# Reshaping a minibinder, swap by swap

Our target is a winged helix-turn-helix transcriptional regulator from Limosilactobacillus.

Here is its sequence: MLSNNEIENIRAFNRQYTQVLGVLNKRTFDTDLTWPEGRILIEVGVNHLDTPMAVTKALKLDKSYASRTIKKLVDKKILKKTPSPTDSRSINISLTKYGEKVFNDINQKSNDLIKKMIEGLSPAEQDKYFESIQTINKLLFKKGNE

And here is our starting minibinder: GKEIKRLAEEVEEILEYVKNNDLSLEEARRNARKIRDILKEMKRVLREAGASEDAVLDVVDEQIDLAIPVGALFLAPYDFNEIIHQ

In silico complex, binder last:
Amino acid sequence: MLSNNEIENIRAFNRQYTQVLGVLNKRTFDTDLTWPEGRILIEVGVNHLDTPMAVTKALKLDKSYASRTIKKLVDKKILKKTPSPTDSRSINISLTKYGEKVFNDINQKSNDLIKKMIEGLSPAEQDKYFESIQTINKLLFKKGNE
Amino acid sequence: GKEIKRLAEEVEEILEYVKNNDLSLEEARRNARKIRDILKEMKRVLREAGASEDAVLDVVDEQIDLAIPVGALFLAPYDFNEIIHQ
Repeated sequence: MLSNNEIENIRAFNRQYTQVLGVLNKRTFDTDLTWPEGRILIEVGVNHLDTPMAVTKALKLDKSYASRTIKKLVDKKILKKTPSPTDSRSINISLTKYGEKVFNDINQKSNDLIKKMIEGLSPAEQDKYFESIQTINKLLFKKGNE
Repeated sequence: GKEIKRLAEEVEEILEYVKNNDLSLEEARRNARKIRDILKEMKRVLREAGASEDAVLDVVDEQIDLAIPVGALFLAPYDFNEIIHQ
């Protein structure tokens, strides 16, 4: 069980790391998307979430707020809605061609951010950083790594 | 109107404070409750002015959009959502 000091250190890391990642900015990079809008777009694109309920559960959002935010992405022509083929009273969501373009742009900028963040590290330090991330992923984020 | 602008500025001031300070969990919860109360006041002011429910939610959602990423720094995301939607 972690001590209070160790917990405080983790919280300090989280605060600094989120600032470096730019997730506290009003917009997602130089797009016109707010951060929650950008996060929904990323999750739909990466994890192929195809319903508003899936988005709500994955991001632990308030259901009404998530529905309105998805509507904003549809209004921006980034997402599209189609009736569910298995339940005519529910809807599917997916990326439009423009949404795929925005998604790819965000991915590229995310990659560039990581490269910039670590460019001042030596090669040995970059390896250690990546190994630390792999350890965190294994301990906290189960991506089918066995 | 001008009252809504002041309330929005109060939310942004709280978010800026949270971003720049090491808050205890209790301090973080207090600031989430302040944001919740400001959002409720925004809804009340807009409804009294005759705004449609869609217009009310659009204004409030602009503030929630700003608050969610900051809230994740100090509260579990669903704890933040629970507080601001109370």

Every structure and every change in binding we discuss is a computer prediction, with nothing measured at the bench.

## 1. D61E and D65E

The D61E, D65E mutant shows poorer predicted binding than the starting design. Both aspartates sit on the binder's third helix. D61 forms salt bridges with target R68 and K72, while D65 hydrogen-bonds to target T34 and Y65. Glutamate keeps the charge and adds a carbon, yet the mutant cannot be placed reliably on the target. So reach may matter at one or both sites. The starting design remains our best so far, the incumbent.

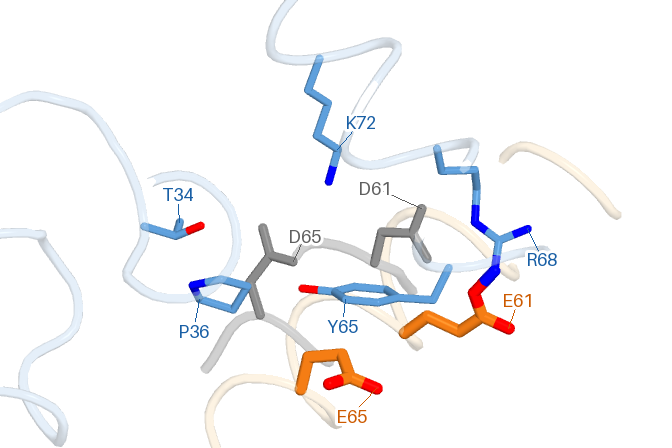
Binder swaps D61E and D65E, with old side chains in gray, new ones in orange, and target T34, P36, Y65, R68 and K72 in blue. Only one of the repeated predictions is pictured each time, with dashes for its possible hydrogen bonds; the description keeps to bonds found in a majority of the models.

## 2. D61P and N81Q

Against the incumbent, the D61P, N81Q mutant loses heavily on predicted affinity. Proline cannot make binder D61's salt bridges, and it tends to disrupt helices. Over on helix 4, glutamine lengthens a side chain that hydrogen-bonds to the backbone of target K60. Either swap could hurt, and we have no trustworthy complex to inspect.

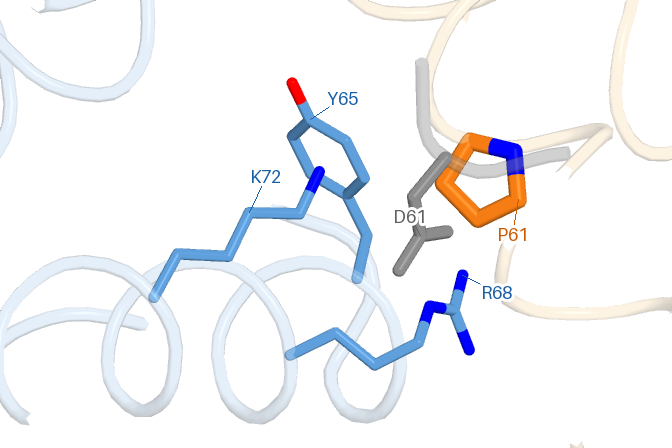
Binder swap D61P beside target Y65, R68 and K72.

## 3. D61T and H85K

Now we change the binder by D61T and H85K, and the outcome for modelled binding is a steep decline. Threonine removes the negative charge facing target R68 and K72. Lysine replaces a ring resting against target D62. You might expect it to pair with that aspartate, but no convincing bound arrangement emerges.

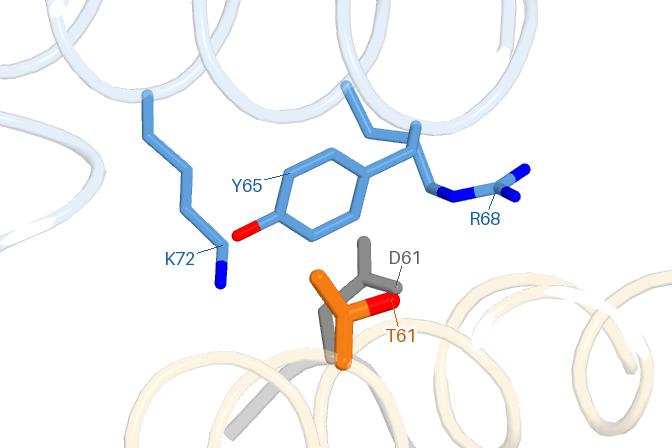
Binder swap D61T with target Y65, R68 and K72.

## 4. K19Y and Y78R

Under K19Y and Y78R, predicted affinity holds about steady. On helix 1, binder K19 leans on target L24. Tyrosine keeps that contact, lies against target R15 and hydrogen-bonds to its backbone. The new arginine on helix 4 only grazes target K60. Meanwhile, binder L73 loses touch with target L24, and binder D22 comes near the like-charged target E8. Perhaps gains and losses cancel. We keep neither swap.

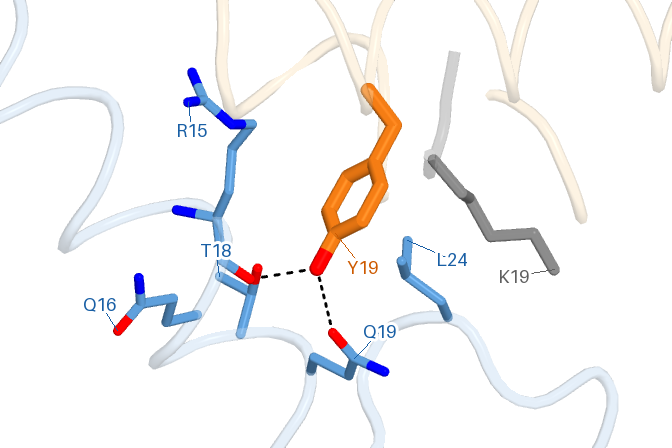
Binder swap K19Y among target R15, Q16, T18, Q19 and L24.

## 5. L66M and L73F

The L66M, L73F mutant is expected to bind about as strongly as the incumbent. Both sites are on binder helix 3. Methionine rests on target K26, just as leucine does. Phenylalanine keeps the contact with target T18 and trades target L24 for V23, while binder D65 loses its hydrogen bond to target T34. These greasy side chains seem to do much the same job as the old ones, and the incumbent stays.

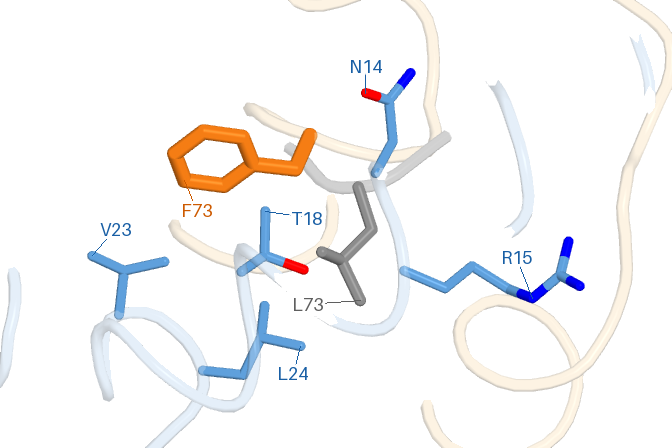
Binder swap L73F near target T18, V23 and L24.

## 6. D65S and I68Q

D65S with I68Q is predicted to leave the binder less able to bind. In the incumbent, both residues touch target P36, and I68 also lies against target Y65. Serine shortens a hydrogen-bonding side chain, and glutamine puts a polar group where a hydrophobic one meets two rings. Either could explain the loss, but the mutant's placement is too uncertain to say.

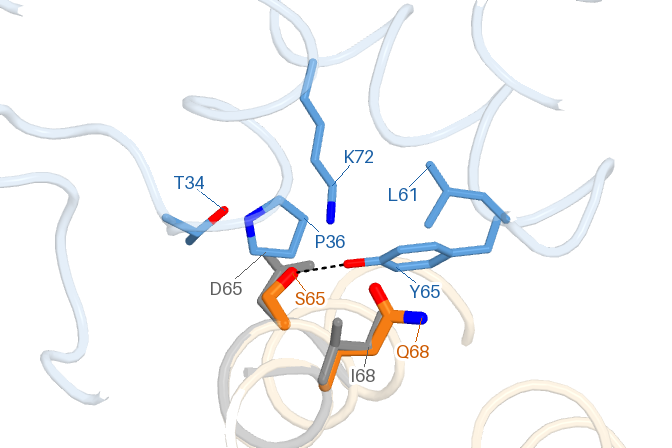
Binder swaps D65S and I68Q around target T34, P36 and Y65.

## 7. D61H and I64Y

The D61H, I64Y mutant shows essentially unchanged binding in the prediction. Histidine gives up the aspartate's salt bridges, but nestles among target Y65, R68, T69 and K72 and hydrogen-bonds to T69. Tyrosine keeps the isoleucine's contact with target Y65, though binder I68 slips off target P36.

Notice what else happens: binder D54 and D58 now pair with target R68, and D58 with target K72 too. That may be why the binder can spare D61 here. Still, a tie leaves the incumbent in place.

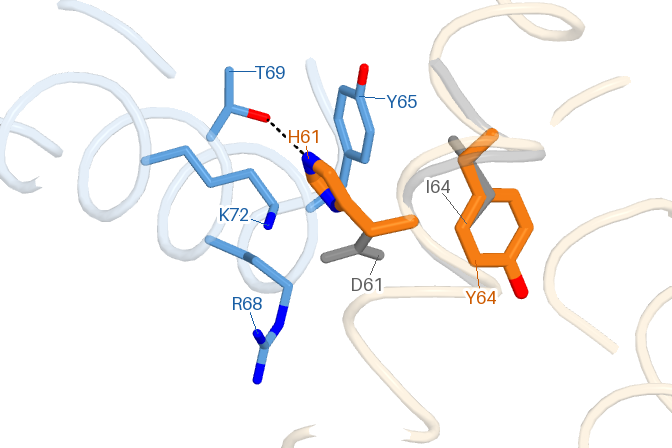
Binder swaps D61H and I64Y facing target Y65, R68, T69 and K72.

## 8. P69I and L73K

Against the incumbent, the P69I, L73K mutant loses badly on computed affinity. Binder P69 sits against target W35, and binder L73 against target T18 and L24. Isoleucine changes the shape of the first contact, and lysine brings a charge into the largely nonpolar second. Both are plausible costs, though we get no dependable complex to check.

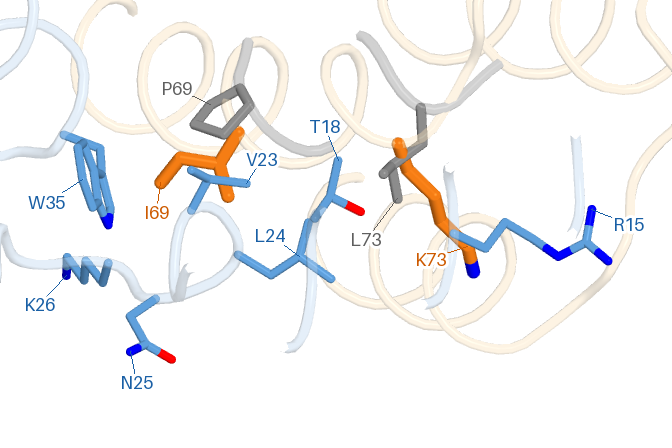
Binder swaps P69I and L73K near target T18, L24 and W35.

## 9. L57D and L73G

Next we make L57D and L73G, and the outcome for predicted binding is no real change. On helix 3, aspartate lies against target R68 as leucine does, without forming a salt bridge. Glycine merely brushes target N14 and T18, and the hydrogen bonds to target T34 and K60 disappear. The contacts don't explain why this costs so little, but binder L73's bulk appears dispensable here. We keep the incumbent.

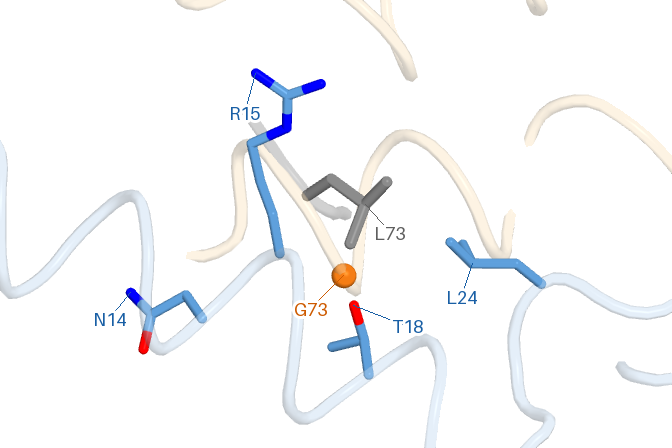
Binder swap L73G with target N14, R15, T18 and L24.

## 10. D22V and D65E

Under D22V and D65E, modelled affinity goes down sharply. D22, in a binder loop, forms a salt bridge with target R15, which valine cannot do. Glutamate again lengthens binder D65, possibly spoiling its hydrogen bonds or pushing its charge toward target E37. The prediction settles on no reliable complex, and we cannot divide the blame.

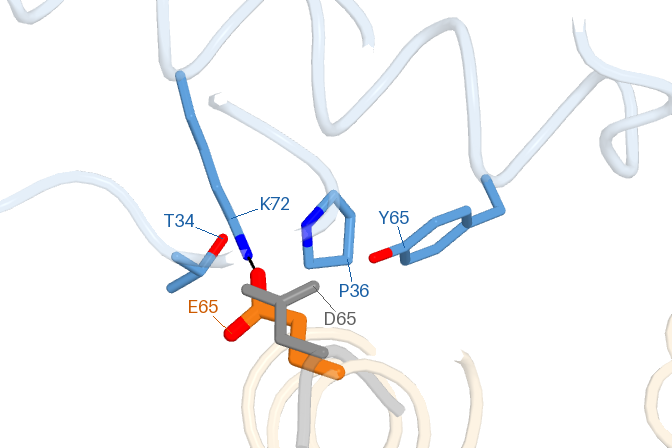
Binder swap D65E beside target T34, P36, Y65 and K72.

## 11. L57F and L66Y

The L57F, L66Y mutant probably binds more strongly, according to the prediction. The rings preserve the leucines' contacts, F57 with target R68 and Y66 with target K26, and aromatic faces generally suit such long, positive side chains. Y66 also hydrogen-bonds to target R27, which a leucine side chain cannot do, and binder E62 gains a salt bridge to that same arginine. Engaging R27 may be the benefit, but the credit belongs to the pair. This is our new incumbent.

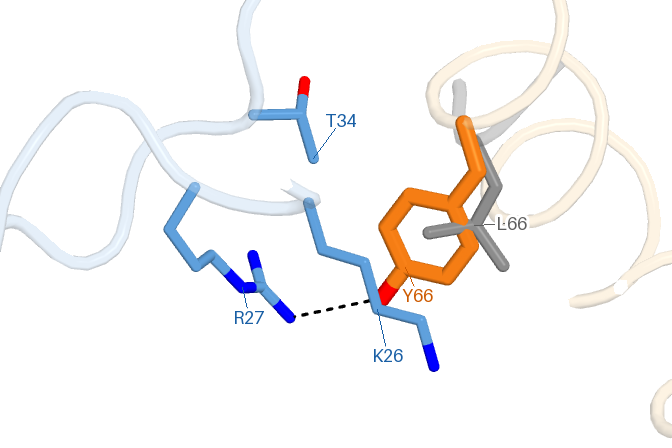
Binder swap L66Y next to target K26, R27 and T34.

## 12. Y78D and H85F

Y78D with H85F is predicted to leave the binder better able to hold its target. We are on helix 4, where binder Y78 has no lasting partner. Aspartate there settles against target K60, a suitable charge match, although no salt bridge appears. Phenylalanine touches target D62 and Y65, as histidine does in the incumbent, and may fit the tyrosine better.

Binder Y66 loses its hydrogen bond to target R27, and binder F74 its contact with target R15. Even so, both swaps join the incumbent.

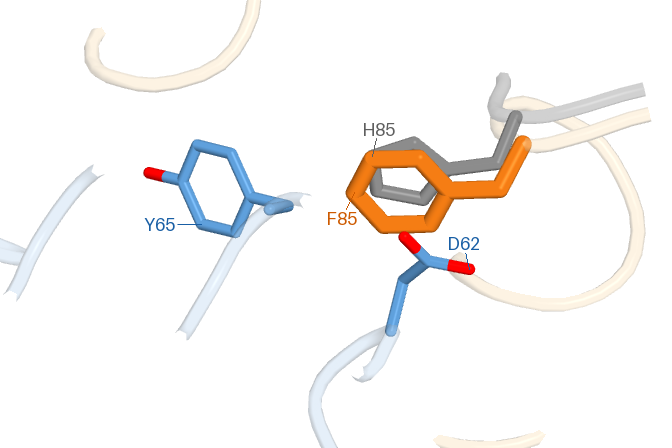
Binder swap H85F against target D62 and Y65.

## 13. D22V and I64D

The D22V, I64D mutant shows far poorer predicted binding. Binder D22 touches target R11 and pairs with target R15, so valine again removes a matching charge. I64D puts a charge where a hydrophobic side chain meets target Y65. No credible complex results. D22V has now featured in two large losses, though always with another suspect.

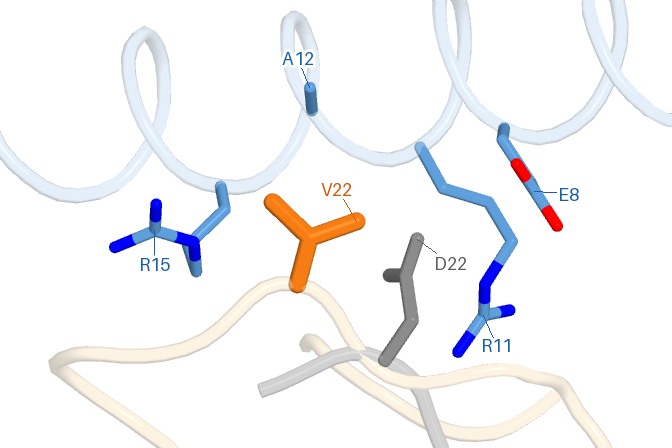
Binder swap D22V among target E8, R11, A12 and R15.

## 14. E12D and F74Y

Against the incumbent, the E12D, F74Y mutant wins on predicted affinity. On helix 1, aspartate keeps glutamate's salt bridge to target K26 with a shorter, less flexible arm. On helix 3, tyrosine just skims target R11 and R15, where phenylalanine has no stable contact. Elsewhere, binder D22 gains packing against target R15, and binder P77 against target K60. The binder may simply sit more snugly, since the local contacts explain little. We carry both swaps forward.

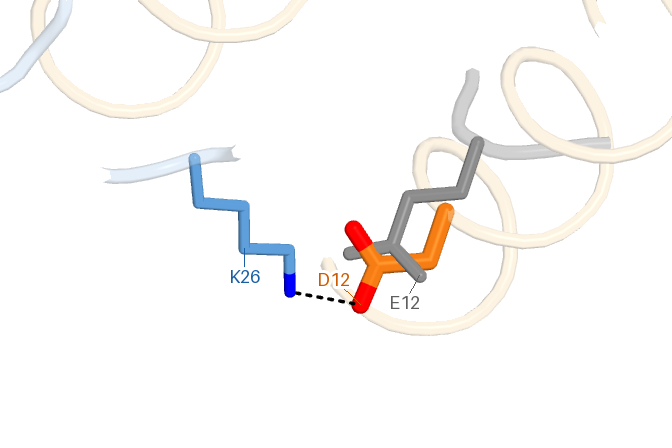
Binder swap E12D opposite target K26.

## 15. D61M and D65Q

We now try D61M and D65Q, and the outcome for computed binding is a large decline. In this incumbent, binder D61 pairs with target R68, while binder D65 pairs with target K72 and hydrogen-bonds to target T34 and Y65. The swaps remove both negative charges from that positive patch. That is a plausible cause, though the mutant's position on the target is unresolved.

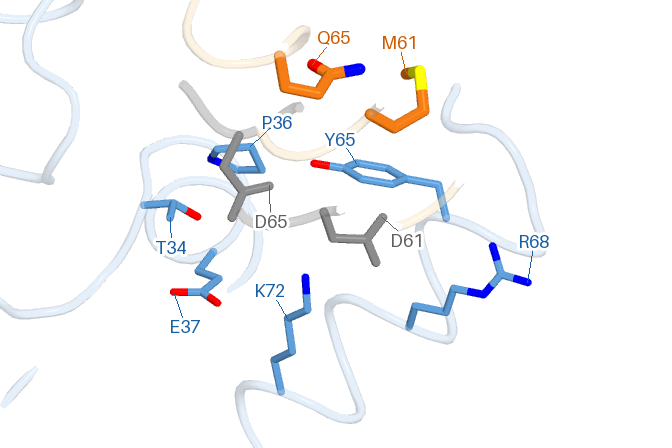
Binder swaps D61M and D65Q near target T34, Y65, R68 and K72.

## 16. L25E and I68P

Under L25E and I68P, expected affinity goes down a long way. Binder position 25, on helix 2, makes no consistent target contact before or after. Binder I68 rests on target P36 and Y65, and proline loses both contacts while probably straining helix 3. New contacts from binder D61 to target K72 and binder Y66 to target L24 don't compensate. Proline is the natural suspect, but L25E could also disturb the fold.

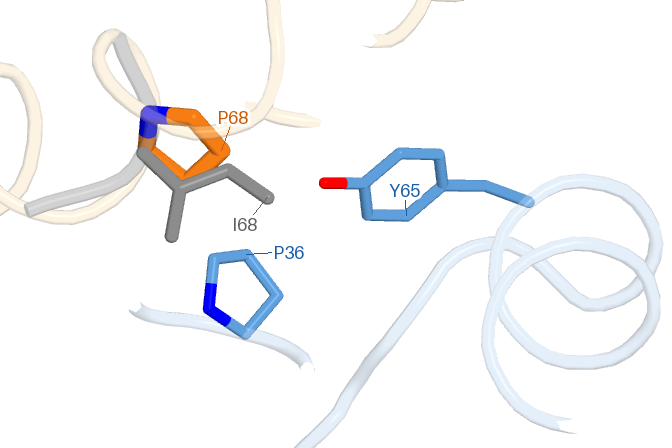
Binder swap I68P beside target P36 and Y65.

## 17. I68V and V70I

The I68V, V70I mutant is expected to bind less strongly. Valine, one carbon smaller, still reaches target Y65 but misses target P36. Binder position 70 only grazes target L24 either way. Although binder D61 gains a salt bridge to target K72, binder E62 loses its own to target R27, and binder P77 and N81 let go of target K60. A small packing change may thus shift the whole interface. The incumbent stands.

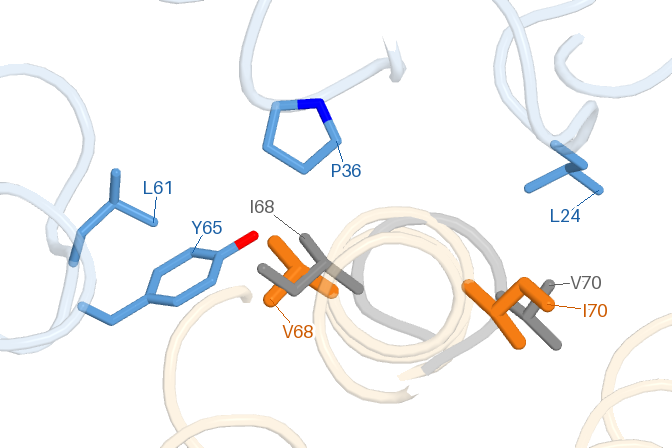
Binder swaps I68V and V70I with target L24, P36, L61 and Y65.

## What this target wants

Our best design carries E12D, L57F, L66Y, F74Y, Y78D and H85F. It has a confidently modelled interface and is predicted to bind far better than the start.

Here is its sequence: GKEIKRLAEEVDEILEYVKNNDLSLEEARRNARKIRDILKEMKRVLREAGASEDAVFDVVDEQIDYAIPVGALYLAPDDFNEIIFQ

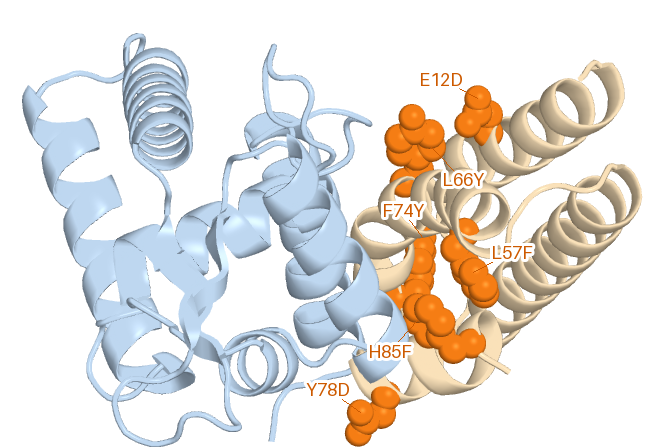
The whole final complex, with the target in pale blue, the binder in pale orange, and side chains that differ from the start as orange spheres.

So what do the predictions favor? At the center, they favor an intact binder helix 3, with hydrophobic I64 and I68 against target Y65 and I68 also reaching target P36. They favor aspartate at binder position 65, and acidic partners for target R68 and K72. Binder D61 is one such partner, though histidine is tolerated alongside I64Y when neighboring aspartates step in.

Around that center, they favor binder aromatics: F57 on target R68, Y66 at target K26 and R27, and F85 on target D62 and Y65. They also favor binder acids near positive side chains: D12 by target K26, D22 by target R15, E62 by target R27, and possibly D78 by target K60. Binder positions 19 and 73 look more forgiving.

They discourage prolines at binder positions 61 and 68, replacing D65 or D22, shrinking I68 or making it polar, putting an acid at 64, and combining P69I with L73K. Remember, though, that every swap comes with a partner, so each lesson about a single position remains an inference.